Nanobody variants against a bacterial HTH cro/C1-type protein

An aspartate on a short loop between two helices was the most distinctive residue of this site, a negative charge flanked by alanine and methionine. The target was a bacterial HTH cro/C1-type domain-containing protein, and the binder was a 120-residue nanobody. Nothing was measured at the bench; every structure and every change in binding was a model's prediction.

Target sequence: MIPKRLRIARELADMSQEDLAAAAGVSEETGSSRISHYEHGRHRPKFELVCQLARVLNVPEGYFYTLDDSFAEAMLKLYAGEIVQWKKPVSEPS

Starting nanobody: EVQLVESGGGVVQPGGSLRLSCAASGFTLSILVMYWYRQAAGIERELIARIRISGKTEYVDSVKGRFTISRDNSENTMYLQMNSLRAEDTGLYYCAKRRVPTTGLEGYIWGQGTLVTVSS

Folding the sequences together gives this model.
């Protein structure tokens, strides 16, 4: 999981780290610090937790694994049912 | 299908009270941050209250102490109790959720709105 994708999705959902921990069923006592660790890349959530985070934040699971910022944004628009016209950058290496 | 349906609006005198309801379907209301917005004639839609997943409530200064947001998770319904109403509270009231992680109001799902008129 790419840590910035978790932070971006959480902020766009207007959730605190505490809100996200509560919604995803992460322990209340340590839940917000666990979310912080995931967002800073200190710990990696298991895929089952990534799927739960995706449901809570209403993003596709693949969003968390997409390095290209413009494609990640296009994924969110497509997931929301928007018509998306995304073009791969011309300078992309083979 | 995700839907929000507001109800409870009406005509009320200054100092009066109304309770608005927001019935949600197609999603679980308690696992999201939920909002109340209002729109007066000639003004952009403005946030007035939100309820966080924890149940914590937040209000703009103009309604703090007069309005109370709450929810009933068993009914999947959010409420706005409006007390000490003033003429300036007149407008269309909307409940909302974020549909997508995008900025701006285009990223929200809205109900149809319920009209509140405060007149002497």

Residues were numbered sequentially along each chain, without an antibody numbering scheme. Each design was made from, and compared with, the best one so far, called the reference. The first reference was the starting nanobody, which could not be placed reliably on the target.

1. Mutating the nanobody's Ile31 to Pro in CDR1 and Thr102 to Val in CDR3 left predicted binding essentially unchanged. Proline restricts the backbone, and valine replaces threonine's hydroxyl with a methyl group. Neither this design nor the reference had a dependable pose, so there were no contacts to interpret, and both mutations were dropped.

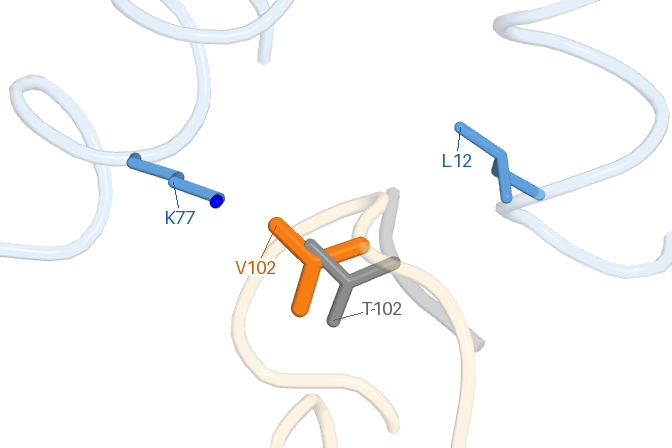
Thr102 to Val, with the old side chain in gray, the new one in orange, and target Leu12 and Lys77 in blue. Here and below, any dashes link polar atoms that lie close in one sampled model; some don't hold up in repeat predictions, and the text doesn't count them.

2. Ile31 to Thr, paired with Ser54 to Asn in CDR2, was expected to neither help nor hurt. The first mutation made CDR1 more polar, and the second exchanged a small hydroxyl for a larger amide. The nanobody's position on the target remained uncertain, and the starting sequence stayed the reference.

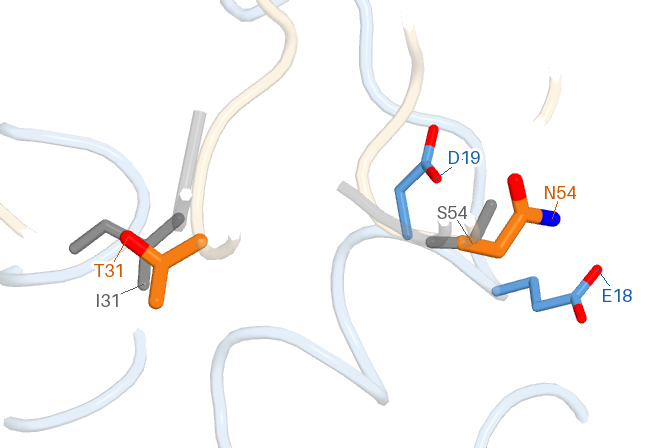
Ile31 to Thr and Ser54 to Asn, shown with target Glu18 and Asp19.

3. Arg98 to Tyr and Pro101 to His, both in CDR3, were predicted to weaken binding. Together they removed a positive charge and a backbone constraint while adding two aromatic rings. With no trustworthy pose before or after, the loss could not be traced to either mutation, and neither was kept.

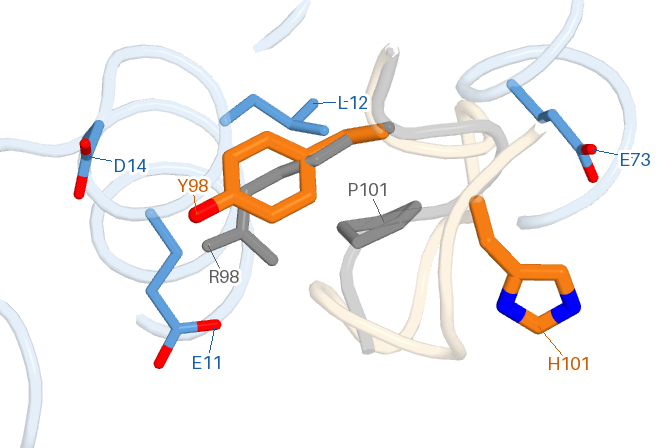
Arg98 to Tyr and Pro101 to His with target Glu11, Leu12, Asp14 and Glu73, the old binder superimposed on the new pose.

4. With Arg99 to Leu and Val100 to Leu, predicted binding was about the same. This stretch of CDR3 became more hydrophobic, but the added nonpolar surface did not settle the nanobody into a definite orientation. The reference stood.

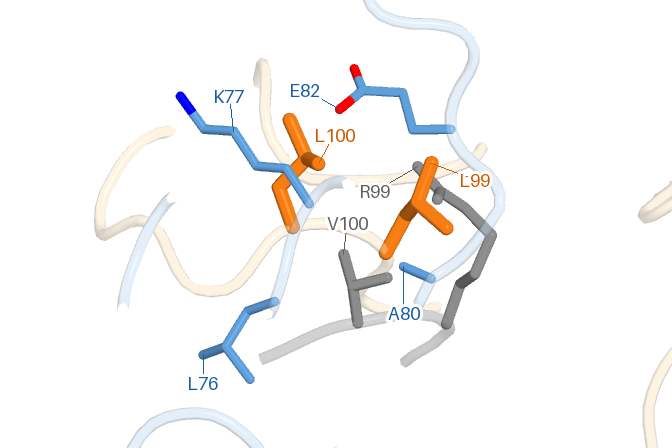
Arg99 to Leu and Val100 to Leu, shown with target Leu76, Lys77, Ala80 and Glu82.

5. Ile53 to Val and Ser54 to Ile, neighbours in CDR2, were predicted to strengthen binding greatly. A well-defined pose appeared, with Val53 resting against the target's Met15, Asp19, Ala22 and Ala23, and Ile54 against its Glu18 and Asp19. Both nanobody residues also hydrogen-bonded to Asp19 through their backbones. The compact valine probably suited the shallow, alanine-lined helix face while isoleucine covered the nonpolar stems of the acidic side chains, although this design could not separate their contributions. It became the reference.

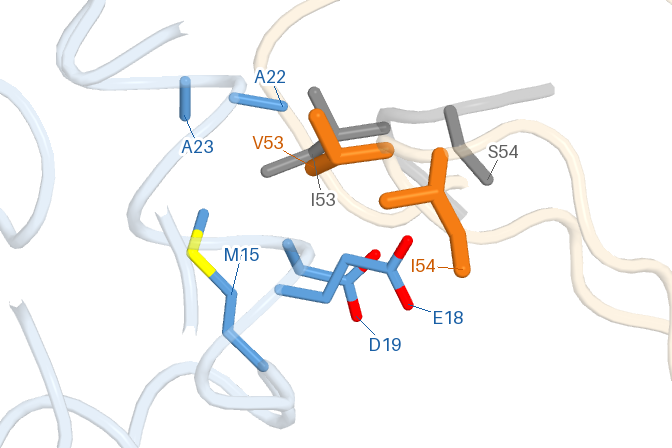
Ile53 to Val and Ser54 to Ile, shown with target Met15, Glu18, Asp19, Ala22 and Ala23.

6. Tyr35 to Asn in CDR1, together with Val53 to Tyr, sharply reduced predicted binding. In the reference, Tyr35 hydrogen-bonded to Asp14, the target's loop aspartate, and Val53 lay close against the adjoining helix. The mutant no longer had a reliable pose. Asparagine may have been too short to reach Asp14, or tyrosine too large for the valine's place, or both. The pair was discarded.

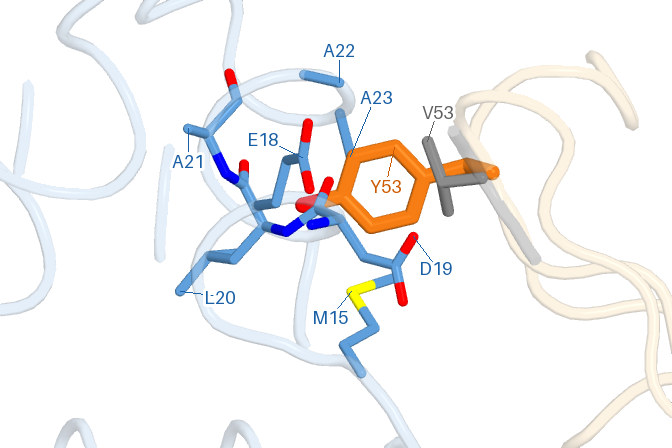
Val53 to Tyr with target Met15 and Glu18 through Ala23, the variant superimposed on the earlier design's pose.

7. Val33 to Ile in CDR1 and Arg50 to Tyr in CDR2 were expected to hurt badly. Val33 had only grazed the target's Ala13, Asp14 and Met15, whereas Arg50 had formed a salt bridge with Asp14. After the mutations, the nanobody could not be placed with any certainty. Losing the charge pair seemed the likelier cause, though crowding from isoleucine could not be excluded. The reference was retained.

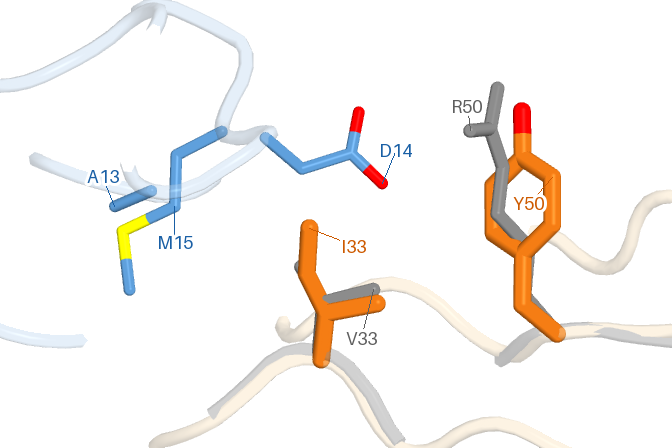
Val33 to Ile and Arg50 to Tyr with target Ala13, Asp14 and Met15, the variant overlaid on the earlier design's pose.

8. Ile31 to Arg and Tyr35 to Ala were predicted to weaken binding substantially. Ile31 had packed against the target's Ala23, but arginine only brushed Ala23 and Met15. Ala35 made no lasting contact in place of the hydrogen bond to target Asp14, and the nanobody's Ile54 lost its packing against Asp19. Both designs lacking Tyr35 had now fared poorly, which suggested that its long reach to Asp14 mattered, although each carried a second mutation. Neither change was carried forward.

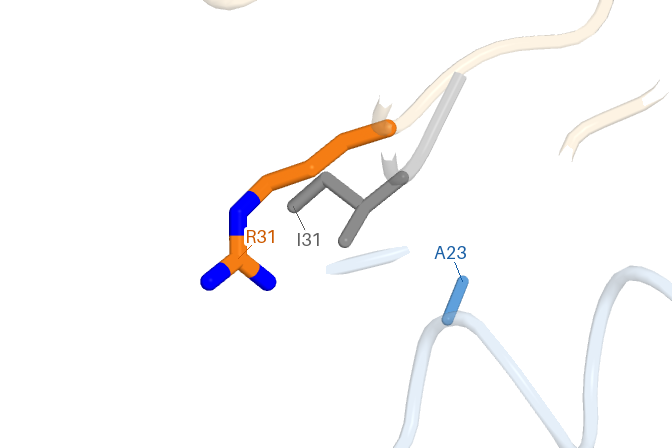
Ile31 to Arg, shown with target Ala23.

9. Arg98 to Lys, on its own, improved predicted binding. Lysine did what arginine had done, hydrogen-bonding to the backbone of target Leu12 and lying against Ala13. The difference appeared further along CDR3, where Thr102 gained a main-chain hydrogen bond with the backbone of Leu12. The slimmer cation may have let the loop settle more closely while preserving its existing contacts. This design became the reference, carrying Val53, Ile54 and Lys98.

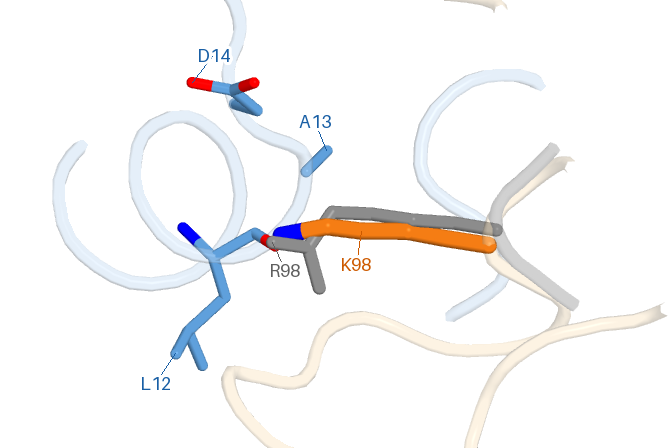
Arg98 to Lys, shown with target Leu12, Ala13 and Asp14.

10. Leu32 to Asn in CDR1, combined with Ile54 to Ser, reduced predicted binding. Leu32 had made glancing contact with the target's Met15 and Val56, and asparagine found no regular partner. Ser54 kept the backbone hydrogen bond to target Asp19 but gave up the packing on Glu18 and Asp19, while neighbouring Val53 came away from Ala22 and Ala23. New contacts to target Asp14, packing from Arg50 and a salt bridge from Arg52, did not compensate. A looser fit of CDR2 on the helix was the plausible explanation, and the design was set aside.

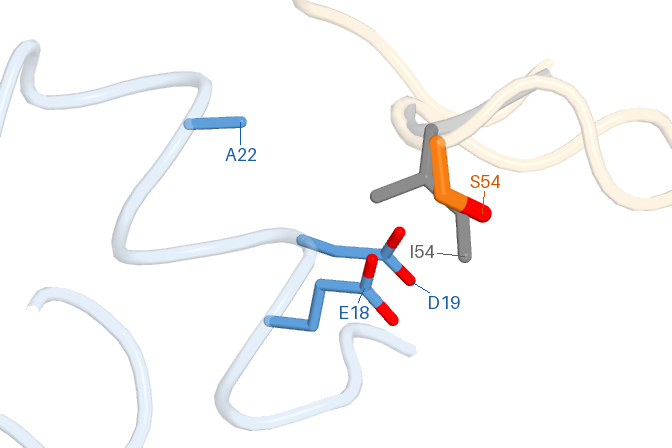
Ile54 to Ser, shown with target Glu18, Asp19 and Ala22.

11. Leu32 to Asn, this time with Arg52 to Tyr in CDR2, was expected to hurt severely. Arg52 had linked two parts of the target, hydrogen-bonding to the Asp14 backbone and forming a salt bridge with Asp19. Tyrosine merely skimmed Ala13 and Asp14, and the nanobody adopted a different pose in which Asn32 hydrogen-bonded to the backbone of target Ala80. A neutral ring apparently could not replace the long, charged arginine. The reference did not change.

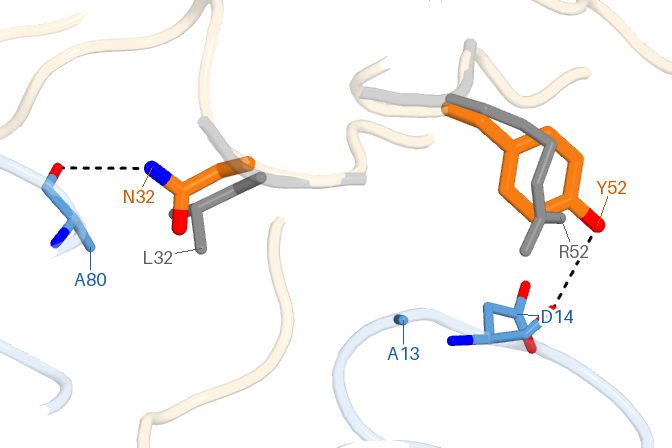
Arg52 to Tyr and Leu32 to Asn with target Ala13, Asp14 and Ala80, the old binder superimposed on the new pose.

12. With Val33 to Trp and Arg52 to Ser, predicted binding was greatly reduced, and no dependable pose remained. Serine had neither the length nor the charge to reproduce Arg52's bonds to target Asp14 and Asp19. Tryptophan also put a large ring where valine had lightly touched the target from Ala13 to Met15. Either change could have disrupted the interface, and both were dropped.

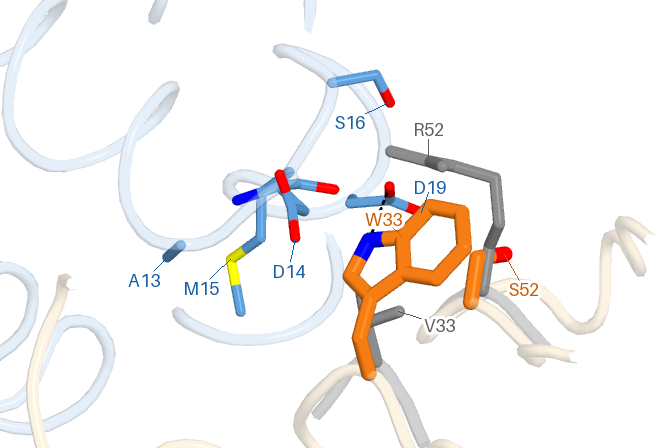
Val33 to Trp and Arg52 to Ser, shown with target Ala13, Asp14, Met15, Ser16 and Asp19.

13. Ile31 to Leu and Pro101 to Ala left predicted binding about where it was. Leu31 only grazed the target's Met15 and Ala23, where isoleucine had packed against Ala23. Pro101 had rested on target Leu12, Asn58 and Val59; alanine kept only Leu12, and Thr102 lost its main-chain bond to that residue. These thinner contacts did not explain the neutral outcome. With nothing gained, the reference stayed.

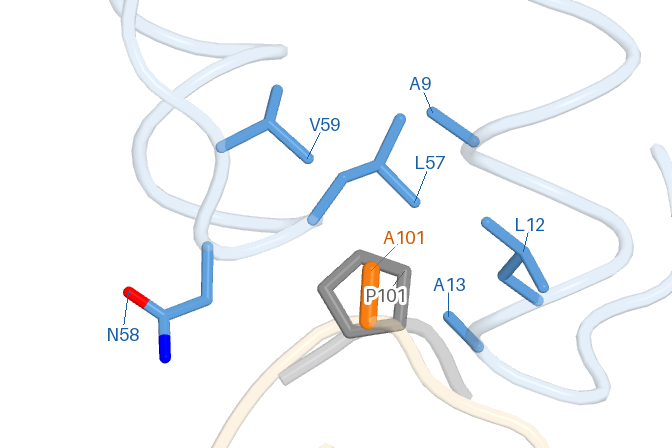
Pro101 to Ala, shown with target Ala9, Leu12, Ala13, Leu57, Asn58 and Val59.

14. Tyr35 to Leu and Arg52 to Asn were predicted to weaken binding by a wide margin. Tyr35 had both packed against and hydrogen-bonded to target Asp14, whereas leucine made no persistent contact. Asn52 lay at the fringe of Ala13, Asp14 and Met15, without arginine's hydrogen bond to Asp14 or its salt bridge to Asp19. The nanobody shifted to another pose, probably because two partners of the target's aspartates had gone at once. The design was not kept.

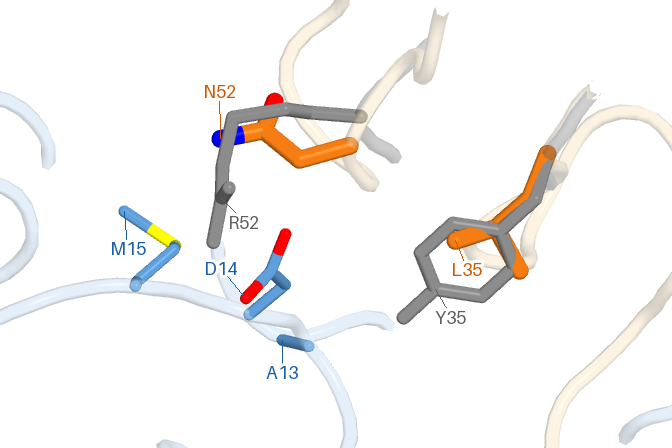
Arg52 to Asn and Tyr35 to Leu with target Ala13, Asp14 and Met15, the old binder overlaid on the new pose.

15. Ile31 to Lys alone made no appreciable difference to predicted binding. Lysine packed against the target's Ala23 as isoleucine had, presumably through the hydrocarbon part of its side chain, and the nanobody's Arg52 gained packing against Asp19. Position 31 thus seemed to tolerate a charge without benefiting from it, and the reference was retained.

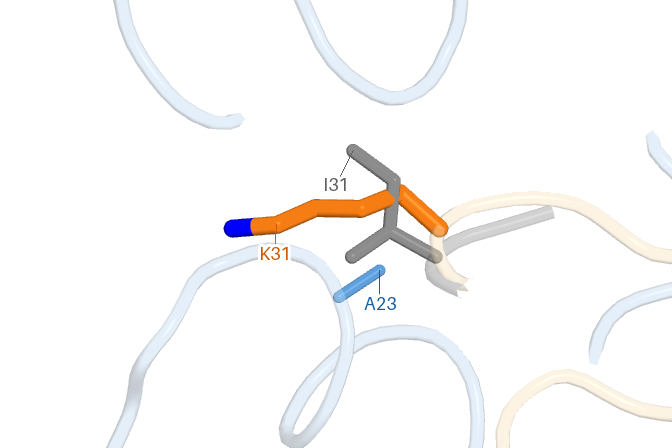
Ile31 to Lys, shown with target Ala23.

16. Ile31 to Lys together with Leu32 to Asn was predicted to strengthen binding. Lys31 now only brushed the target's Met15 and Ala23, and Asn32 gave up leucine's faint contacts with Met15 and Val56. Arg52 again gained packing on target Asp19. Since Lys31 alone had been neutral, the comparison pointed to Asn32, at least alongside that lysine, though the contacts did not show why. It also suggested that the losses in designs 10 and 11 came from the mutations at positions 54 and 52. Both changes entered the reference.

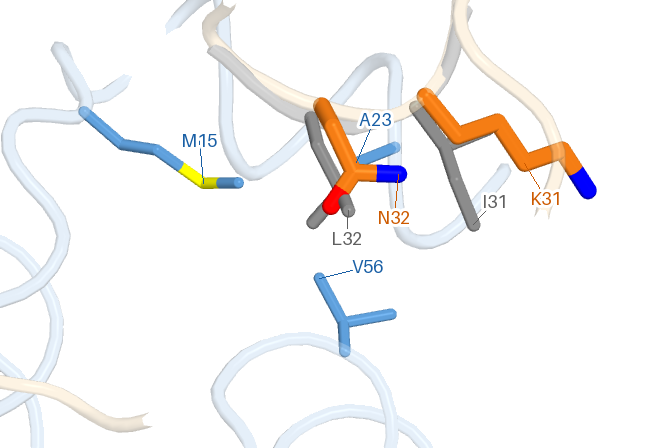
Ile31 to Lys and Leu32 to Asn, shown with target Met15, Ala23 and Val56.

17. Pro101 to Tyr was expected to hurt a great deal. In this reference, proline nestled among the target's Leu12, Leu57, Asn58 and Val59. Tyrosine kept Leu12 but otherwise lay against Leu76 and Lys77. Thr102 lost its main-chain bond to Leu12, while Lys98 gained packing on target Asp14. Because the Ala101 design had lost the same bond at no evident cost, the ring's bulk seemed a better explanation than the absence of proline. Pro101 stayed.

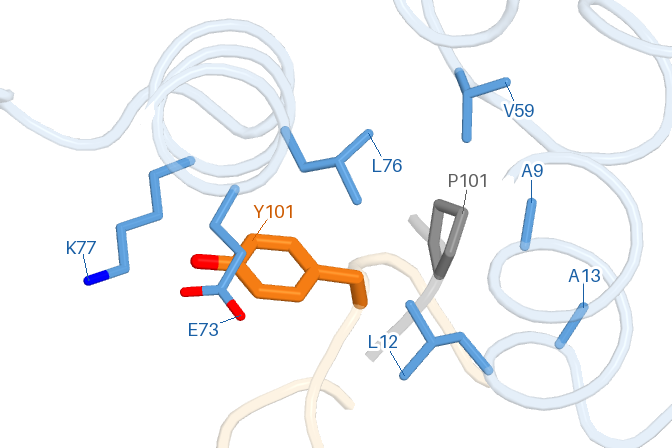
Pro101 to Tyr, shown with target Ala9, Leu12, Ala13, Val59, Glu73, Leu76 and Lys77.

18. Lys98 to Phe reduced predicted binding. The ring kept contact with target Ala13 and reached Leu57, and Pro101 picked up Leu76, but lysine's hydrogen bond to the Leu12 backbone was gone. So were the bonds from Arg99 and Thr102 to the backbones of target Ala80 and Leu12, along with Ile54's packing on Asp19. Extra nonpolar contact apparently could not repay the loss of CDR3's hydrogen bonds, and lysine was retained.

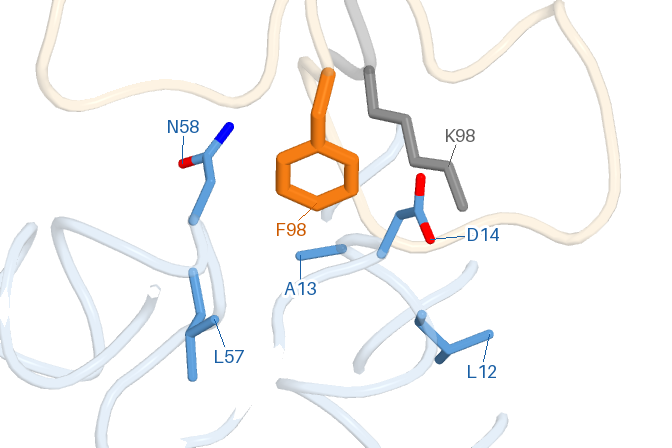
Lys98 to Phe, shown with target Leu12, Ala13, Asp14, Leu57 and Asn58.

Design 16 ranked highest in the series. It differed from the start by Ile31 to Lys, Leu32 to Asn, Ile53 to Val, Ser54 to Ile and Arg98 to Lys. Its interface was modelled with confidence, and its predicted binding was far stronger than that of the starting nanobody.

Final nanobody: EVQLVESGGGVVQPGGSLRLSCAASGFTLSKNVMYWYRQAAGIERELIARIRVIGKTEYVDSVKGRFTISRDNSENTMYLQMNSLRAEDTGLYYCAKKRVPTTGLEGYIWGQGTLVTVSS

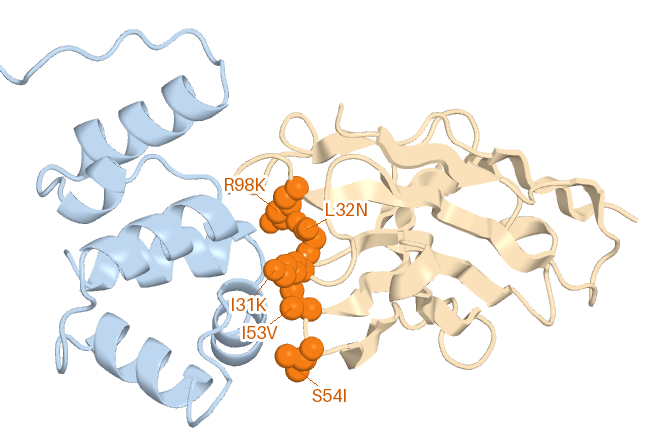
The whole final complex, with the target in pale blue, the nanobody in pale orange, and side chains that differ from the start as orange spheres.

The predictions favored a binder that met the target's two aspartates with long hydrogen-bond donors and positive charge. The nanobody's Tyr35 and Arg50 engaged Asp14, while Arg52 bridged the Asp14 backbone and Asp19. Every design that replaced one of these three fared far worse, although always with a second mutation present. Against the target helix from Glu18 to Ala23, the preference was for an aliphatic pair, a compact Val53 beside Ile54, with both backbones bonded to Asp19.

In CDR3, the predictions favored lysine at position 98 over arginine or phenylalanine, with Lys98 and Thr102 both bonding to the backbone of target Leu12. Arg99 and Val100 extended the interface to target Ala80, and Arg99 also reached Asn58. Position 101 suited a small side chain, proline or apparently alanine, against the nonpolar patch around Leu12. In CDR1, position 31 was fairly permissive, and asparagine was preferred to leucine at position 32 alongside Lys31. The changes to avoid, as modelled, were shortening or neutralizing the partners of the aspartates and placing aromatic bulk at positions 98 and 101, and possibly at 33 and 53.